# Changing a minibinder against an N-acetyltransferase

The target is an N-acetyltransferase from Adlercreutzia, or possibly one domain of it. Its binding site spans helix, strand and loop.

Target sequence: MTVTLEKLGGDTRNSFIEKLKESFDAFVEENPGTPEGPVISRGEIEASLNRPGTEAYWALRDGQRVGGIVLIIDAERARGDIELLFVVNGLKGKSVGADIVAAAEGRYPSVKTWELYTPYVETRNIHFYVNKCGYKIVEFFNPKHPLVMLESEGGDGSSSGELFFRFEKKMDENEVTS

Starting binder, 64 residues: QFYKRFSDEQWDKMNDFMNRVMANGGFDLEELFSEAAPYLTEEEKEKIKDYDIPILFELLMEKL

A model of the two together, with the target as the first chain:
Amino acid sequence: MTVTLEKLGGDTRNSFIEKLKESFDAFVEENPGTPEGPVISRGEIEASLNRPGTEAYWALRDGQRVGGIVLIIDAERARGDIELLFVVNGLKGKSVGADIVAAAEGRYPSVKTWELYTPYVETRNIHFYVNKCGYKIVEFFNPKHPLVMLESEGGDGSSSGELFFRFEKKMDENEVTS
Amino acid sequence: QFYKRFSDEQWDKMNDFMNRVMANGGFDLEELFSEAAPYLTEEEKEKIKDYDIPILFELLMEKL
Repeated sequence: MTVTLEKLGGDTRNSFIEKLKESFDAFVEENPGTPEGPVISRGEIEASLNRPGTEAYWALRDGQRVGGIVLIIDAERARGDIELLFVVNGLKGKSVGADIVAAAEGRYPSVKTWELYTPYVETRNIHFYVNKCGYKIVEFFNPKHPLVMLESEGGDGSSSGELFFRFEKKMDENEVTS
Repeated sequence: QFYKRFSDEQWDKMNDFMNRVMANGGFDLEELFSEAAPYLTEEEKEKIKDYDIPILFELLMEKL
């Protein structure tokens, strides 16, 4: 069934934050190697939601909220960042996440490059973005090539591990399958 | 933590490997594991059959 996006309104902001935290807590429990630990704070989520260029959405299927996505849109550079993505527990592995990402990409046709970062230990997320969403791994961050998350980019100046992959998906260019 | 267990030389070799894998403009997990396979025994390949990146990297740190 088709996933649609509903822009996050002030009246459901708390529910959105709570559902996102629930999804992150469950995901961390299933993936104990995550460098960020079991909890993302309300303050961290609010910082992401308050960044300039942020667009946050509930994802709906058959009128029900099945997840959500937080995007950072840089229209001047034609770039989009998937900052946060969650799927309601019990729906993971049923293509809901991929449908949410596709809906976000389709909503912003002016974005020519989508990107995201994920810790290399998050194997299920890596498999998801590469095999289900069509992203490519284009950069590996490590002690000899560190990733620094700046506050102006939604980070708090820290990273739980310097081991991240950067993913890209280029839109509207003739893709070369390698 | 995990990254602190490895020397600068080990990280240099890992980065050289990853640069080779990325030389074609990015990679997927199948490409990564295919490029790593020549360094691994069949038993080690079984350990990473589900694309377990942390285990793969620990093995590569010792094998490269």

The site includes helical T123, I126, H127 and V130, strand residues K136 to F140 and F165, and loop residues Y120, V121, N142 to K144 and L163.

All structures and binding outcomes here are computed, not measured. Each mutant is made from and compared with the incumbent, the best design so far, and its changes carry forward only if it takes that place.

## 1. D28->N

Problem: Binder loop residue D28 grazes target V130. Does D28->N impair predicted binding?

Solution: No; it is left intact, and the incumbent stays. Asparagine grazes V130 too, suggesting that the charge matters little. Elsewhere, binder Y3 gains contact with target G161.

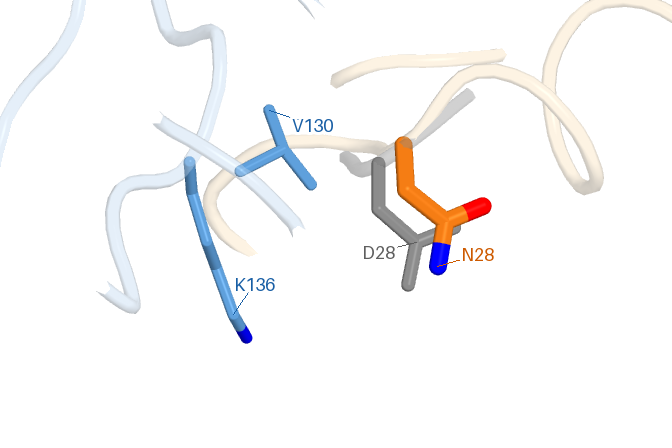
D28->N near target V130 and K136, with the old side chain gray, the new one orange and target residues blue. Each close-up shows one of several predicted models, with close polar atoms joined by dashes; the text follows the consensus of the predictions, so the two can differ.

## 2. M18->I

Problem: M18, in binder helix 1, rests against target F140 and F165. True or false: M18->I is predicted to bind less tightly than the incumbent.

Solution: False; predicted binding is roughly equal, and M18 stays. The shorter isoleucine reaches only F140, so the F165 contact seems dispensable here.

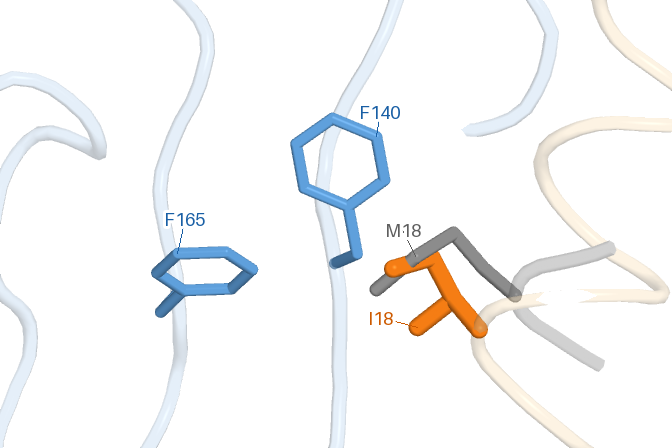
M18->I beside target F140 and F165.

## 3. F27->M

Problem: Binder loop residue F27 lies against target I137, and their backbones share a hydrogen bond. Is predicted binding preserved, improved or reduced following F27->M?

Solution: Improved, making this mutant the incumbent. Methionine keeps both interactions, and binder D8 now meets target K144. A flexible chain may fit beside the strand more easily than a rigid ring.

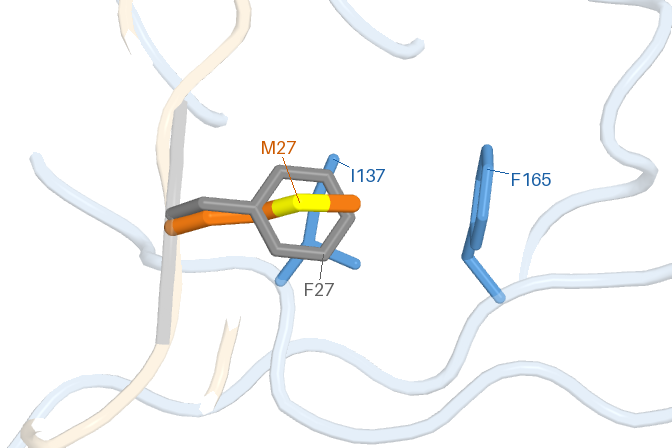
F27->M beside target I137 and F165.

## 4. Y3->N

Problem: Y3, in the binder's opening loop, touches target P143 and G161. Does Y3->N impair modelled binding?

Solution: No; it is about the same, so Y3 stays. Asparagine still touches P143 and hydrogen-bonds to the G161 backbone, perhaps compensating for the missing ring.

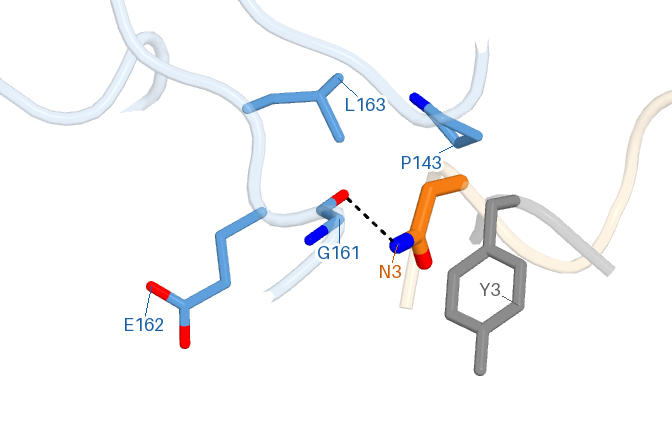
Y3->N near target P143, G161, E162 and L163.

## 5. F2->V

Problem: Binder loop residue F2 leans on target L163. True or false: F2->V weakens predicted binding.

Solution: False; it is roughly equal, and the incumbent stands. Valine has no lasting target contact, while binder Y3 loses target P143 and binder F57 loses target F165. These contacts apparently contribute little in this design.

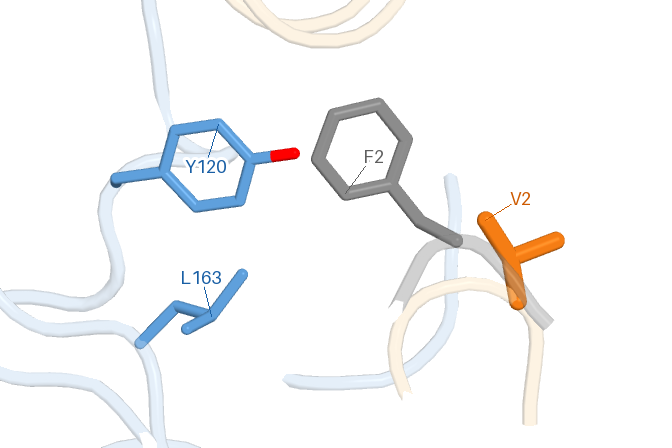
F2->V near target Y120 and L163.

## 6. D28->E and F57->W

Problem: Binder loop residue D28 brushes target V130 and K136, while F57, in binder helix 4, nestles among target Y120, F140 and F165. Is predicted binding preserved, improved or reduced following D28->E with F57->W?

Solution: Greatly reduced, and both changes are dropped. E28 rests against V130, W57 meets the same aromatic partners, and binder F2 loses target L163. Tryptophan may be too bulky for this cluster, but neither change is tested alone.

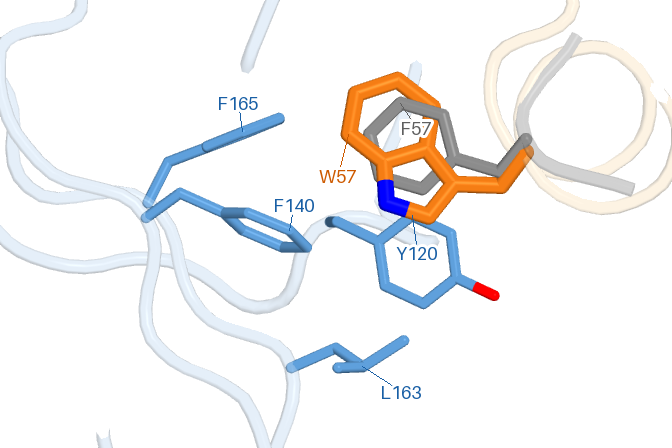
F57->W among target Y120, F140, L163 and F165.

## 7. I55->S

Problem: I55, in binder helix 4, has no persistent contact with the target. Does I55->S impair predicted binding?

Solution: No; it is left intact, and I55 stays. Serine also remains clear of the target, which probably explains why a small polar residue is tolerated.

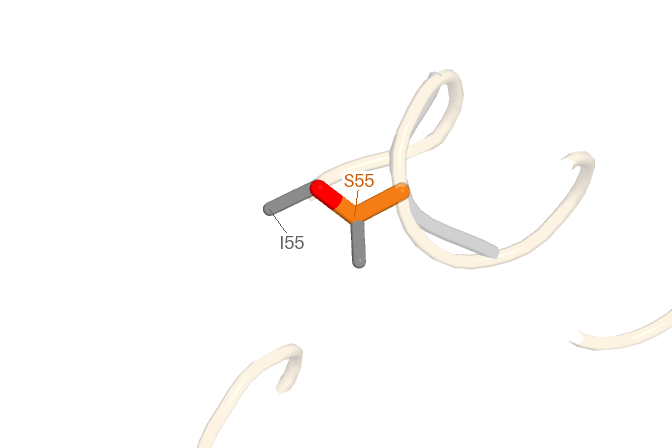
I55->S, with no target residue near enough to draw.

## 8. F2->V and Y3->S

Problem: In the binder's opening loop, F2 touches target L163, and Y3 touches target P143 and G161. True or false: F2->V with Y3->S is predicted to bind less tightly than the incumbent.

Solution: False; predicted binding is tighter, and both changes carry forward. V2 keeps L163, S3 keeps only P143, and binder D8 eases away from target K144. Since F2->V alone is neutral, the gain seems to need Y3->S, by itself or in combination. The contacts do not explain it.

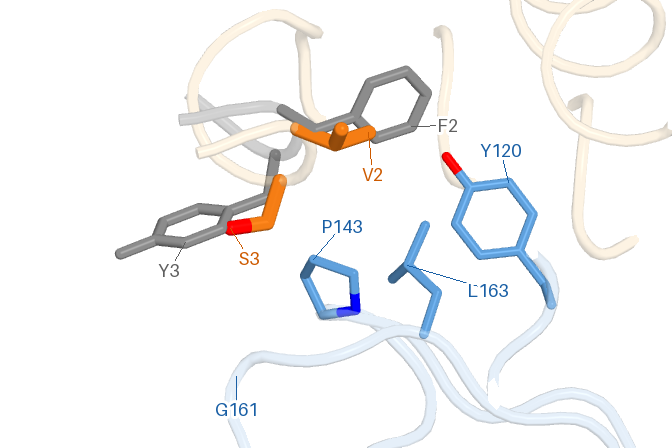
F2->V and Y3->S near target Y120, P143, G161 and L163.

## 9. V2->Y and M27->G

Problem: In the binder's loops, V2 touches target L163, and M27 meets target I137 through side chain and backbone. Is modelled binding preserved, improved or reduced following V2->Y with M27->G?

Solution: Reduced, so neither is kept. Y2 adds target Y120, while G27 retains only the backbone hydrogen bond. Binder D8 regains target K144, but binder Y51 and I53 lose target H127 and I126, respectively. Glycine may loosen the loop, though tyrosine could also be responsible.

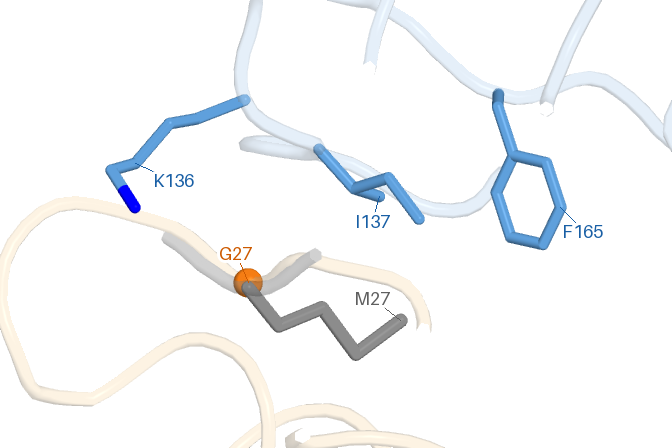
M27->G near target K136, I137 and F165.

## 10. D8->E

Problem: D8, in binder helix 1, only skims target K144. Does D8->E impair predicted binding?

Solution: No; it is much the same, and D8 stays. The longer glutamate forms a salt bridge with K144, binder D12 and N15 settle against that lysine, and binder F57 reaches target L163. Another acid may add little where D12 already offers one.

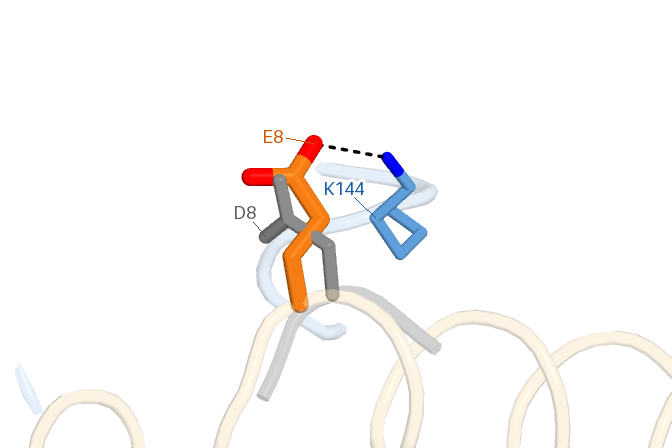
D8->E beside target K144.

## 11. I53->R

Problem: I53, in binder helix 4, sits against target Y120, I126 and F165. True or false: I53->R weakens predicted binding.

Solution: True, by a large margin, so I53 stays. Arginine hydrogen-bonds with Y120 and touches target V121 and T123, but leaves I126 and F165. Binder F57 gains interactions, while binder Y51 and P54 lose target H127 and V121, respectively. The new bonds probably cannot repay the cost of bringing charge to a hydrophobic patch.

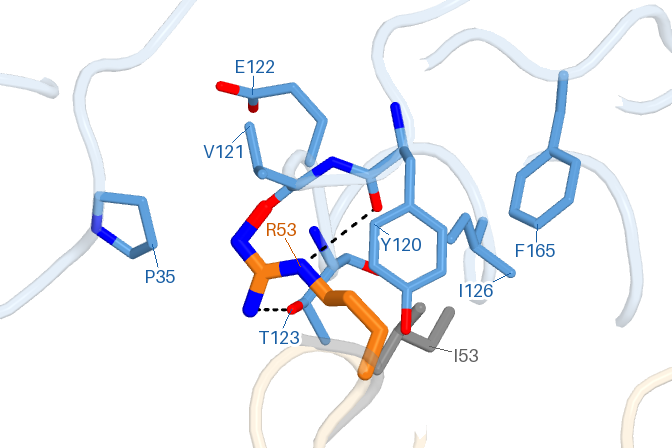
I53->R among target Y120, V121, T123, I126 and F165.

## 12. M27->L

Problem: Binder loop residue M27 lies along target I137, bonded backbone to backbone. Is predicted binding preserved, improved or reduced following M27->L?

Solution: Reduced, and M27 stays. Leucine keeps the hydrogen bond but loses the side-chain contact, although binder D8, M14 and L29 gain contacts elsewhere. Its branched shape may suit this spot poorly.

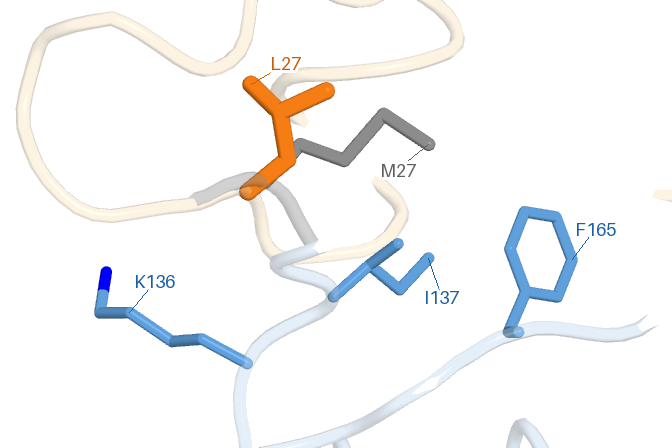
M27->L near target K136, I137 and F165.

## 13. W11->I and E31->Q

Problem: W11, in binder helix 1, spreads across target F140, N142, P143, K144 and L163. E31, in binder helix 2, forms a salt bridge with target K136. Does W11->I with E31->Q impair modelled binding?

Solution: No; it is left intact, and the incumbent stands. I11 gives up F140 and L163, and Q31 merely brushes K136. Binder M14, F6 and D12 settle against target F140, L163 and K144, respectively, which may compensate.

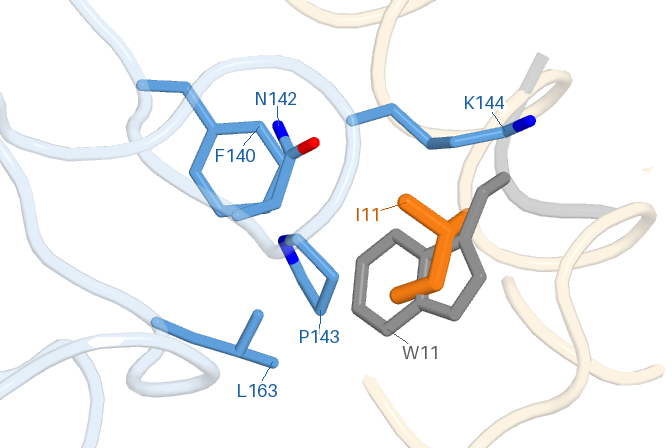
W11->I near target F140, N142, P143, K144 and L163.

## 14. M27->K

Problem: Binder M27 offers target I137 an uncharged side chain and a backbone hydrogen bond. True or false: M27->K is predicted to bind less tightly than the incumbent.

Solution: False; predicted binding is roughly equal, and M27 stays. Lysine keeps only the backbone bond, while contacts shift elsewhere, including a new hydrogen bond from the binder's Y51 backbone to target H127. Leucine loses the same side-chain contact and fares worse, so lysine's flexible, unbranched shape may be what counts.

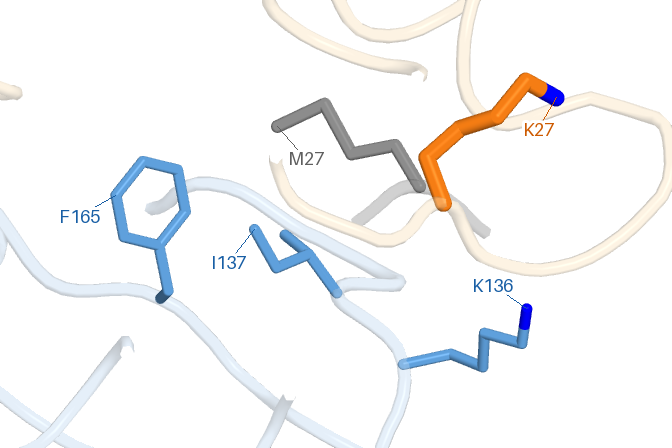
M27->K near target K136, I137 and F165.

## 15. M27->F

Problem: M27->F restores the binder's original loop residue where methionine touches and hydrogen-bonds to target I137. Is predicted binding preserved, improved or reduced?

Solution: Greatly reduced, so methionine remains. Phenylalanine touches I137, but the backbone bond disappears. The starting design has both ring and bond, so the ring may be harder to accommodate now that the binder carries V2 and S3.

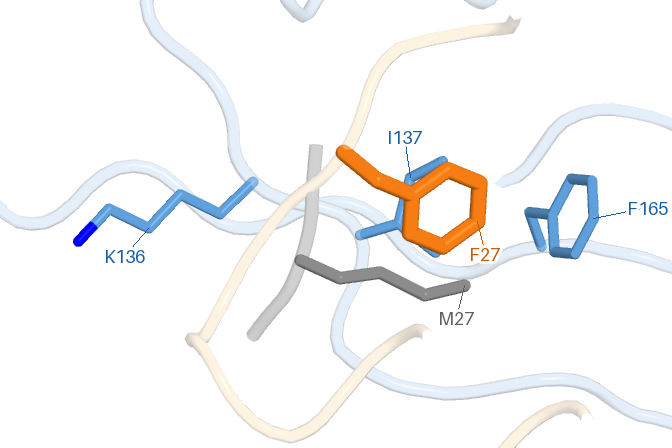
M27->F near target K136, I137 and F165.

## 16. Y51->G

Problem: Binder loop residue Y51 rests against target H127. Does Y51->G impair predicted binding?

Solution: No, it improves it, and this mutant becomes the incumbent. The G51 backbone hydrogen-bonds to H127. Binder I53 gains contact and a backbone hydrogen bond with target T123, and binder L29 reaches target V130. Removing the ring probably lets the loop approach the target helix more closely.

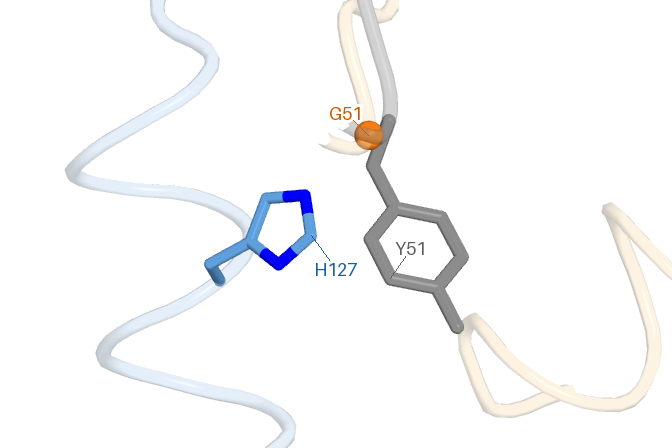
Y51->G beside target H127.

## What does this target want from a binder?

The best design is mutant 16, carrying F2->V, Y3->S, F27->M and Y51->G. It is predicted to bind far better than the start, and its interface is modelled with confidence.

Final sequence: QVSKRFSDEQWDKMNDFMNRVMANGGMDLEELFSEAAPYLTEEEKEKIKDGDIPILFELLMEKL

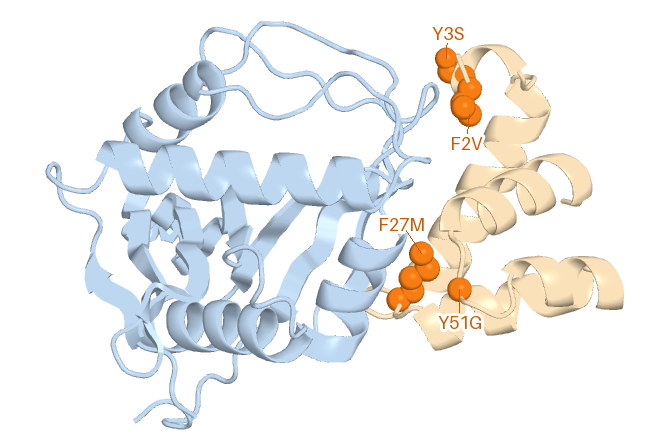
The final complex, with the target pale blue, the binder pale orange and side chains that differ from the start as orange spheres.

The predictions favor hydrophobic binder residues at the center: I53 against target I126 and F165, F57 against target Y120 and F140, and L29 along the target helix. They also favor backbone hydrogen bonds, with a long, unbranched side chain at binder position 27 beside target I137, and glycine at binder position 51 beside target H127. Small residues do well together at binder positions 2 and 3.

Binder D12 and N15 make polar contacts with target K144 and N142, while binder M22 and P54 add nonpolar contact. Like L29, these are never varied, so their needs remain untested. Binder W11 covers a broad surface, yet isoleucine is tolerated there alongside E31->Q.

In the binder, the predictions disfavor arginine at 53, leucine or phenylalanine at 27, and the pairs D28->E with F57->W and V2->Y with M27->G. An extra salt bridge or hydrogen bond at the edge brings no predicted gain by itself.